The surface that the binder covered was a patch of strands and adjoining loops on single-stranded DNA-binding protein, a protein that coats exposed single strands of DNA. The patch was mixed in character: lysines and a few acidic residues lay around a small greasy centre, with threonines and exposed strand backbone at the edges. All the structures and outcomes below came from a structure prediction model; nothing was measured.

The target sequence was: MKYIVSRIERVKKEGKAKETGNPYSLDFTNITVLVPVSDTDQYGSKETTYQYGSADNFAKLDALRGKLPCEVEMDLGIEMDKYGNPKTVFTDVKLPQAIKA

The binder, a small helical protein, started as: SAAAYLALLLMQLIVPLMQVVASPDDEVDEEEVDKDISELFDLLDKLEAGKADMKKVFRRLKRIIRKYPKKIERAKPQFSSKTWSLLQGILNN

Here is the predicted structure of the unmutated complex.
């Protein structure tokens, strides 16, 4: 499905929980898209953010630098966290080789 | 039990909240962000262990949520309806 991508972010953070001493890691890529808002009392677009794998995926999107906002072919999927909370994520980002974004 | 359900719901809230707080933002101090992330992981650890003081958990979550209103609003769809309702309840109480 085609989405208008407005922002791509990388998160890679490590540390320790200060009171418990347990190590932690945050490691993901975020893709923000523009979604149409269409009802009787409003129109336009809003930003919606979904994860796209680990922070390593950030580099896979380098062809988009300087070209946002632009249309990108991507698929949505569902992942479960360790507490059983489902979340919607981007899968399968298709970046055509040597193309217009 | 109700206490176990609340602890699970709080852990389900904290996961997306950490991800939202961690996202890059030119308008926030990254050192402050790192402190807040460390605190959120402390809360998760204590909730998992059954050792959390619930009044303290709510107070700390409220303090953190208040710092990032723009980040949280942009990421509303990353929360389930139940966890979003809990977040709003914490903020307004």
């Amino acid at each position: 499905m085609k989405y208008i991508v407005s922002r791509i972010e990388r998160v890679k953070k490590e540390g320790k929980a200060k009171e418990t001493g347990n190590p932690y890691s945050l490691d993901f890529t975020n893709i923000t898209v523009l979604v149409p808002v269409s009802d009787t009392d409003q129109y336009g677009s809003k930003e919606t953010t979904y994860q796209y794998g680990s922070a390593d995926n950030f580099a896979k999107l380098d062809a988009l630098r300087g070209k946002l906002p632009c249309e990108v072919e991507m698929d949505l999927g569902i992942e479960m966290d360790k507490y059983g909370n489902p979340k919607t994520v981007f899968t399968d980002v298709k970046l055509p080789q040597a193309i217009k974004a | 039990s109700a206490a176990a359900y609340l602890a699970l719901l709080l852990m389900q809230l904290i996961v997306p909240l950490m991800q939202v707080v961690a996202s890059p933002d030119d308008e926030v101090d990254e050192e402050e962000v790192d402190k807040d992330i460390s605190e959120l992981f402390d809360l998760l650890d204590k909730l998992e262990a059954g050792k959390a003081d619930m009044k303290k958990v709510f107070r700390r979550l409220k303090r953190i949520i208040r710092k990032y209103p723009k980040k949280i609003e942009r990421a509303k769809p990353q929360f389930s309806s139940k966890t979003w309702s809990l977040l709003q309840g914490i903020l307004n109480n």

Most of the contact came from the binder's helix 2. There I37 and F41 packed on the target's Y24 and L26, E30 and D34 formed salt bridges with the target's K13, and S38, D42 and D45 hydrogen-bonded around the target's K16 to N22. Helix 1 leaned on the target's Y83 and F28, and helix 4 met the strand around the target's T48 and T49. Each variant below was compared with the parent sequence, meaning the best design up to that point.

The first variant carried S38W, in the middle of helix 2. Basically, S38W was predicted to push binding downward, so the parent sequence stayed as it was. The serine had hydrogen-bonded to the backbone of the target's K16 and K18. The tryptophan lost both bonds and packed on the target's V37 instead, in a different pose. Probably the large ring could not fit where a small polar side chain had sat close to the strand.

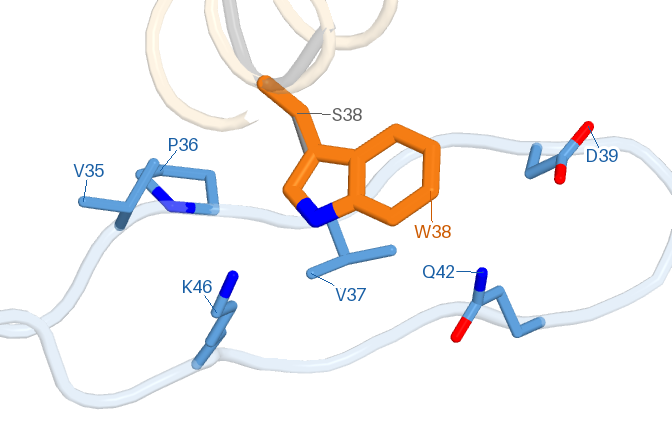
Close-up of S38W with the old binder laid onto the new pose: old side chain gray, new one orange, and the target's V35, P36, V37, D39, Q42 and K46 in blue. Dashes in these pictures mark polar contacts in a single prediction; only those that persist from model to model count as bonds in the text.

Next came K46L, further along helix 2. For the binder carrying K46L, the predicted association with the target was on par with that of the parent sequence, which was kept. The lysine had packed on the target's E19 and T20 and formed a salt bridge with E19; the leucine only packed on T20. The binder's K56 picked up a salt bridge with E19, which may be why losing one charge cost so little.

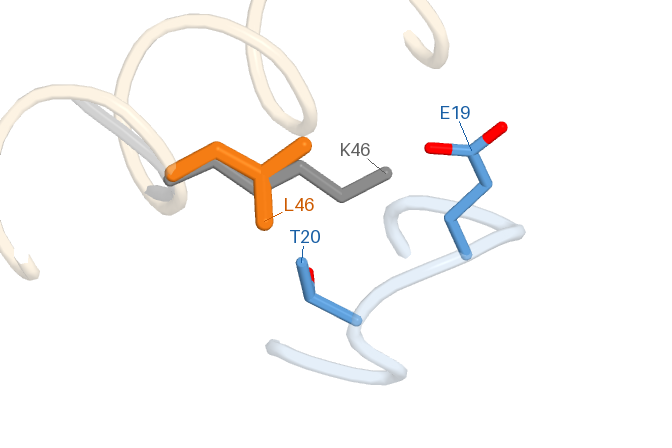
Close-up of K46L beside the target's E19 and T20.

The third variant reversed a charge on the same helix, with D42R. By the model's prediction, D42R probably made no difference to binding, and it was not carried forward. The aspartate had hydrogen-bonded to T20 and to the backbone of K18, E19 and T20 on the target, though it sat near the like charge of E19. The arginine gave up those hydrogen bonds for a salt bridge with E19. Meanwhile the binder's R60 lost its own salt bridge with E19, and K46 lost its packing there. It looks like an even trade: one positive partner for E19 replaced another.

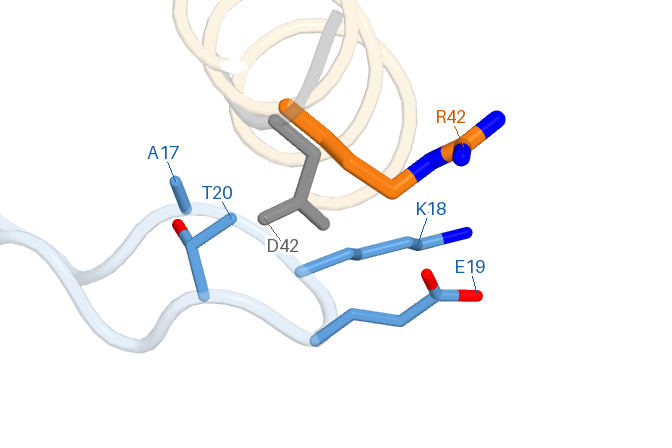
Close-up of D42R beside the target's A17, K18, E19 and T20.

The following variant, L44K, put a charge on helix 2 where a leucine had packed on the target's Y83. Basically, L44K was predicted to push binding upward, and it became part of the parent sequence. The contacts explain this only in part, because the new lysine sat near the target's K82, a like charge. Elsewhere the binder's L8 now packed on Y83, E39 formed a salt bridge with the target's K18, and S23 hydrogen-bonded to the target's E9, while R60 lost its salt bridge with E19. Perhaps the leucine's packing was expendable once L8 covered the same tyrosine.

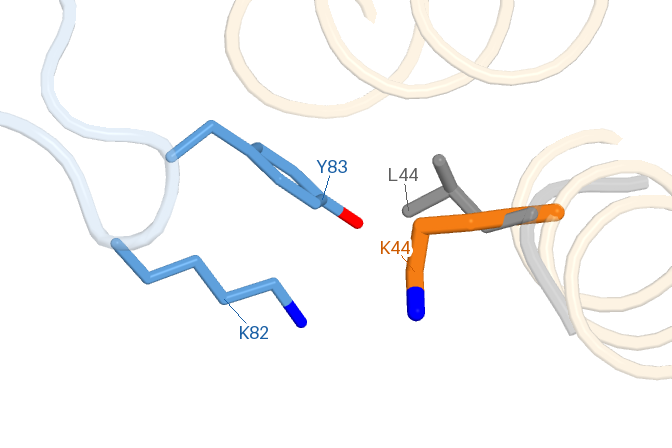
Close-up of L44K beside the target's K82 and Y83.

I37L then exchanged one greasy side chain for another of the same size. For the binder carrying I37L, the association with the target was predicted to be on par with that of the parent sequence, which did not change. Both side chains packed on the target's K13, Y24 and L26. The likely reason is simple: size and greasiness were preserved, and only the branching differed.

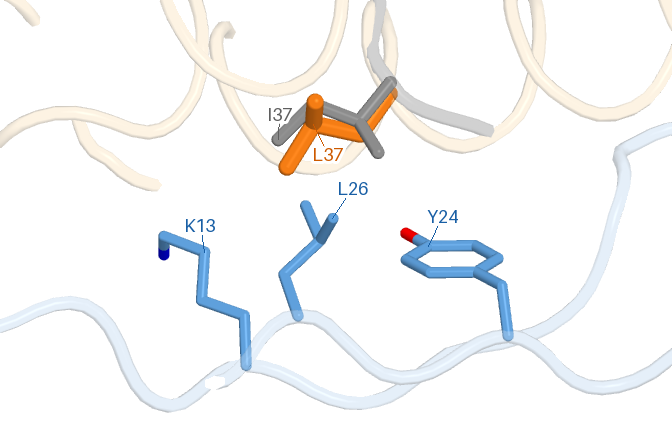
Close-up of I37L beside the target's K13, Y24 and L26.

R74I moved to helix 4. The prediction was that R74I probably impaired binding, and the arginine was kept. R74 had formed a salt bridge with the target's E9, packed on E47, and shared a backbone-to-backbone hydrogen bond with T49, despite having the like charge of R7 nearby. The isoleucine kept no steady contact with the target. An uncharged side chain cannot pair with E9, and that loss probably accounts for at least part of the drop.

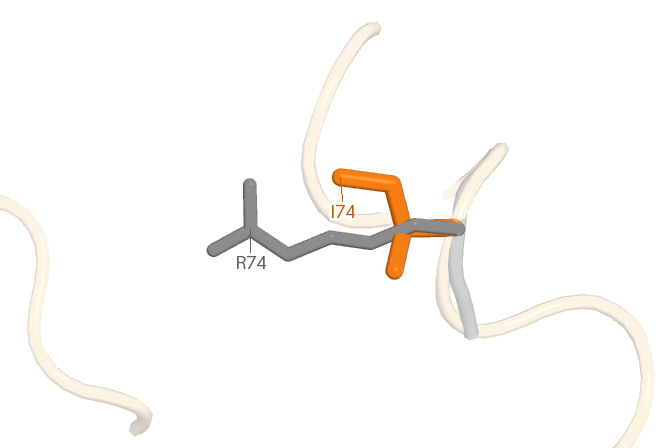
Close-up of R74I with the old binder laid onto the new pose; no target residue is close enough to be drawn.

P24Y changed the loop after helix 1. Basically, P24Y was predicted to push binding nowhere, and the proline stayed. The proline had packed on the target's E9; the tyrosine reached E9 through a hydrogen bond from its backbone, not its ring. The neighbouring S23 lost its own hydrogen bond to E9, so the gain and the loss may have cancelled.

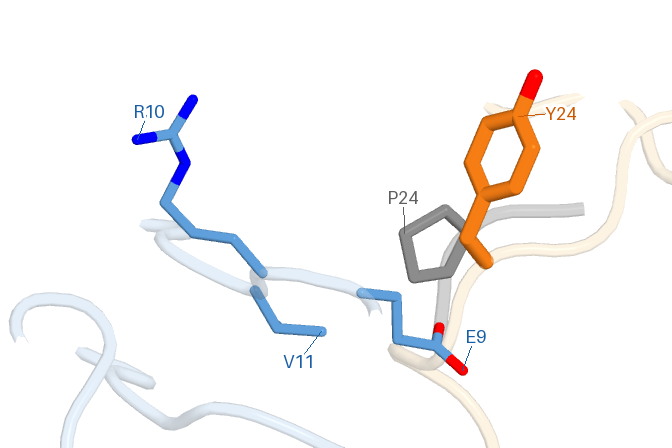
Close-up of P24Y beside the target's E9, R10 and V11.

F41Q replaced an aromatic residue in the middle of helix 2 with a polar one. For the binder carrying F41Q, the association with the target was predicted to be favored over that of the parent sequence, and the glutamine was carried forward. The phenylalanine had packed on the target's A17, N22 and Y24; the glutamine kept A17 and Y24. D42 gained a hydrogen bond to T20, but the binder's E39 lost its salt bridge with K18. The count of contacts does not explain the gain. One possibility is that a flexible polar chain suited this partly polar spot better than a rigid ring.

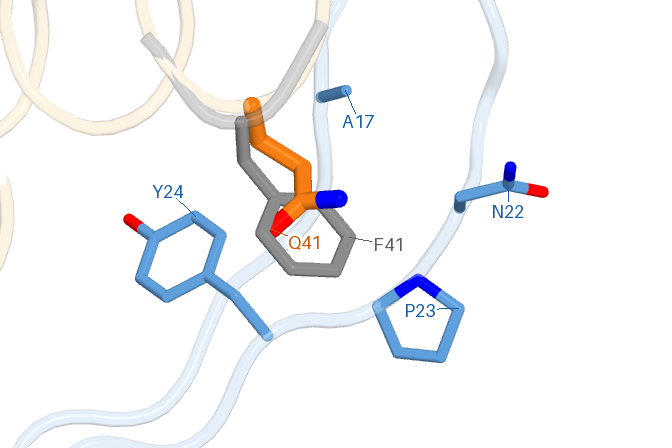
Close-up of F41Q beside the target's A17, N22, P23 and Y24.

I37F returned to the greasy position, this time with an aromatic ring. The prediction was that I37F probably impaired binding, and by a large margin; the isoleucine remained. The model no longer placed the binder with confidence, so there are no new contacts to read. Since leucine had been tolerated here, the added bulk of the ring is the likelier fault, not any lack of greasiness.

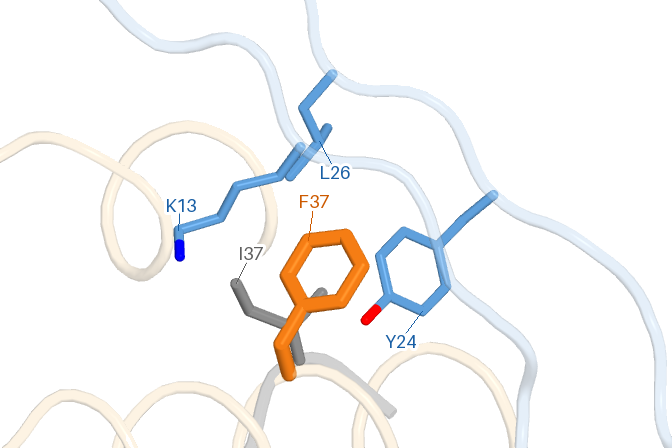
Close-up of I37F, with the variant laid onto the earlier design's pose, beside the target's K13, Y24 and L26.

I37L was then tried again, now with Q41 alongside it. Basically, I37L was once more predicted to push binding nowhere, and the isoleucine was kept. The leucine packed on the target's Y24 and L26 but no longer on K13. Around it, S38 gained a backbone-to-backbone hydrogen bond with K18, while D42 lost its hydrogen bond to T20. The greasy contact that mattered here was probably the one with Y24 and L26, which both side chains made.

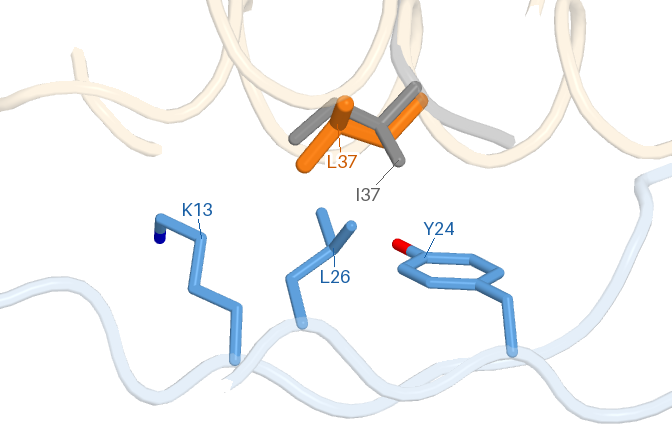
Close-up of I37L, in the later parent sequence, beside the target's K13, Y24 and L26.

L10S lay on helix 1. For the binder carrying L10S, the association was predicted to be on par with that of the parent sequence, which was left alone. Neither side chain had a steady contact with the target. The binder's E48 did gain a salt bridge with the target's K82, without any visible benefit.

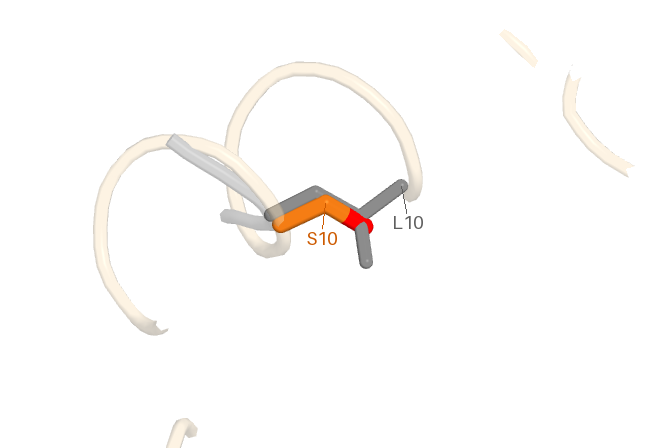
Close-up of L10S; no target residue is close enough to be drawn.

A75S was a small substitution on helix 4. By prediction, A75S probably made no difference to binding, and the alanine stayed. Both residues only grazed the target's T49, and a serine is hardly larger than an alanine, so little could be expected to change.

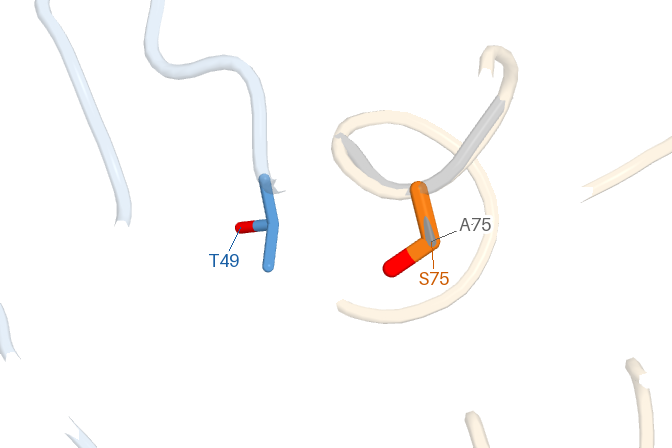
Close-up of A75S beside the target's T49.

S85N fell on the last helix. Basically, S85N was predicted to push binding nowhere, and it was not adopted. One polar residue replaced another at a position with no steady contact with the target, before or after.

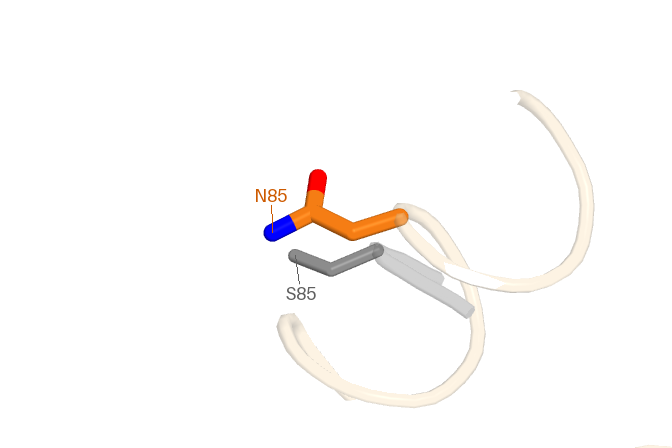
Close-up of S85N; no target residue is close enough to be drawn.

Q41H tested the new glutamine. For the binder carrying Q41H, the association with the target was predicted to be strongly disfavored relative to the parent sequence, so Q41 stayed. The glutamine's packing on A17 and Y24 vanished. In a different pose, the histidine hydrogen-bonded to the backbone of the target's P36 and packed on the target's V37 and K46. Histidine is also polar, so polarity alone cannot be what this position rewards; why the pose moved is not clear from the contacts.

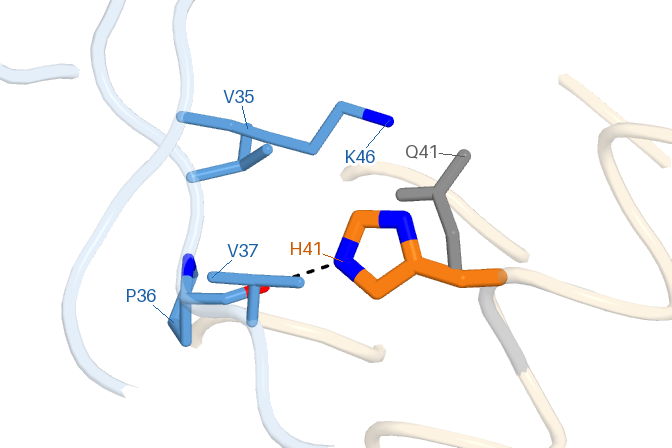
Close-up of Q41H with the old binder laid onto the new pose, beside the target's V35, P36, V37 and K46.

M11K placed a charge on helix 1. The prediction was that M11K probably made no difference to binding, and the methionine was retained. Both side chains made only glancing contact with the target's Y83, so there was little to lose.

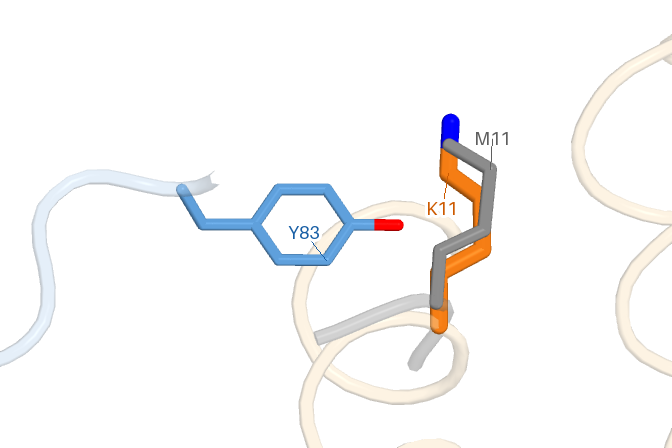
Close-up of M11K beside the target's Y83.

A75Q offered a longer side chain where serine had already been tried. Basically, A75Q was predicted to push binding nowhere, and the alanine stayed. The glutamine did pack on the target's T49, and the neighbouring R74 gained hydrogen bonds to T32 and T49. These extra contacts brought no predicted gain, perhaps because this edge was already well held.

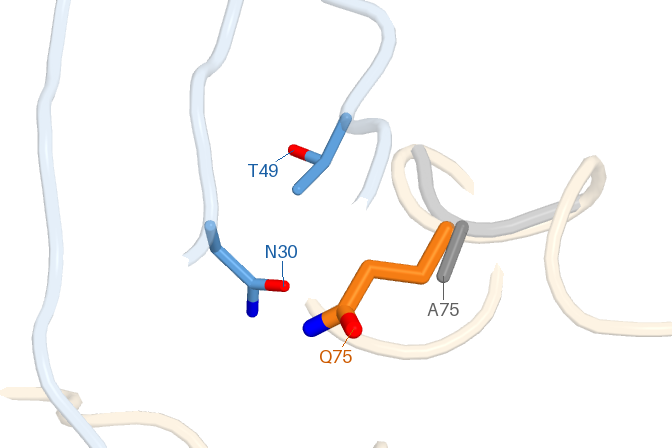
Close-up of A75Q beside the target's N30 and T49.

Q41W put a large aromatic residue at position 41. For the binder carrying Q41W, the association with the target was predicted to be disfavored relative to the parent sequence, and the glutamine was kept. On paper the tryptophan did more: it packed on A17, N22, P23 and Y24 and hydrogen-bonded to the backbone of N22 and P23. D42 lost its hydrogen bond to T20, but I37L had lost the same bond at no predicted cost. The bulk of the ring may have carried a strain that a contact list does not show.

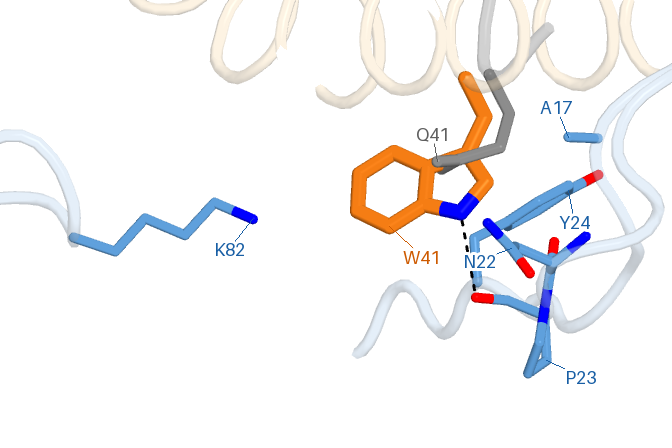
Close-up of Q41W beside the target's A17, N22, P23, Y24 and K82.

V33A trimmed a side chain on helix 2. The prediction was that V33A probably made no difference to binding, and the valine stayed. The valine had only grazed the target's K13, and the alanine did not reach it. K13 was already paired with the acidic E30 and D34, which probably mattered more to a lysine than a greasy neighbour did.

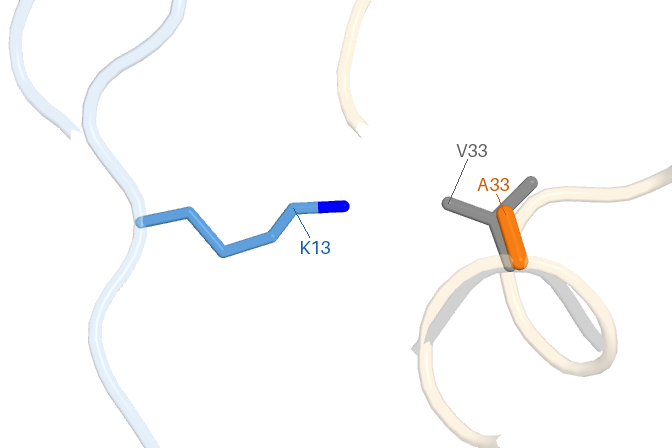
Close-up of V33A beside the target's K13.

P77Y changed helix 4 near the strand edge. Basically, P77Y was predicted to push binding nowhere, and the proline was kept. The proline had packed on the target's T48 and Y50; the tyrosine held only T48, while K46 regained its packing on E19. The larger ring brought no wider contact, which fits the flat result.

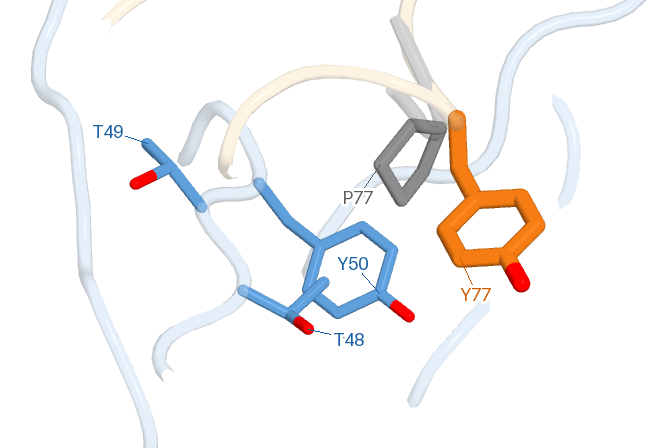
Close-up of P77Y beside the target's T48, T49 and Y50.

The best design overall was therefore the starting binder with L44K + F41Q, predicted to bind far better than the start.

The final sequence was: SAAAYLALLLMQLIVPLMQVVASPDDEVDEEEVDKDISELQDLKDKLEAGKADMKKVFRRLKRIIRKYPKKIERAKPQFSSKTWSLLQGILNN

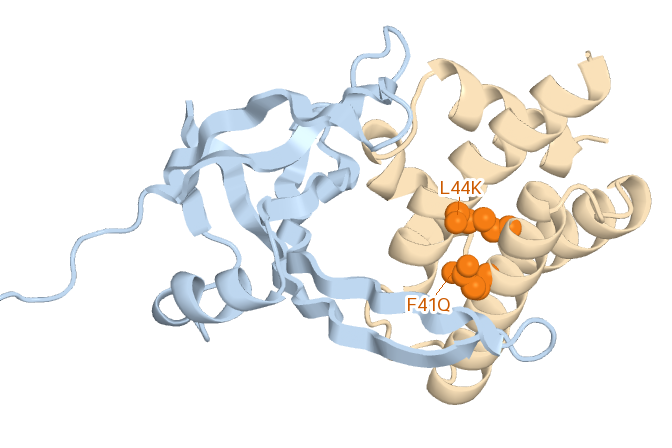
The whole final complex, target pale blue and binder pale orange, with the side chains that differ from the start shown as orange spheres.

What did this target want from a binder, as far as the predictions go? They favored a helix 2 that carried most of the interface. Position 37 needed a mid-sized greasy side chain, isoleucine or leucine, against the target's Y24 and L26, and no phenylalanine. Position 38 favored a small polar residue that could bond to the strand backbone; tryptophan was too much. Position 41 favored glutamine over phenylalanine, tryptophan and histidine, though no single property explains that order. Position 44 favored lysine over leucine, for reasons only partly visible.

Around the target's E19 the design was forgiving: D42R and K46L each changed little in the starting binder, though they were never tried together or in the final one. On helix 4, the arginine at position 74 was worth keeping for the target's E9, while positions 75 and 77 tolerated change. E30 and D34, paired with the target's K13, and D45, bonded to T20 and N22, look valuable by their contacts but were never tested. The predictions advise against large rings at positions 37, 38 and 41, and against judging a substitution by its number of contacts: Q41W gained several and was still predicted to bind less well.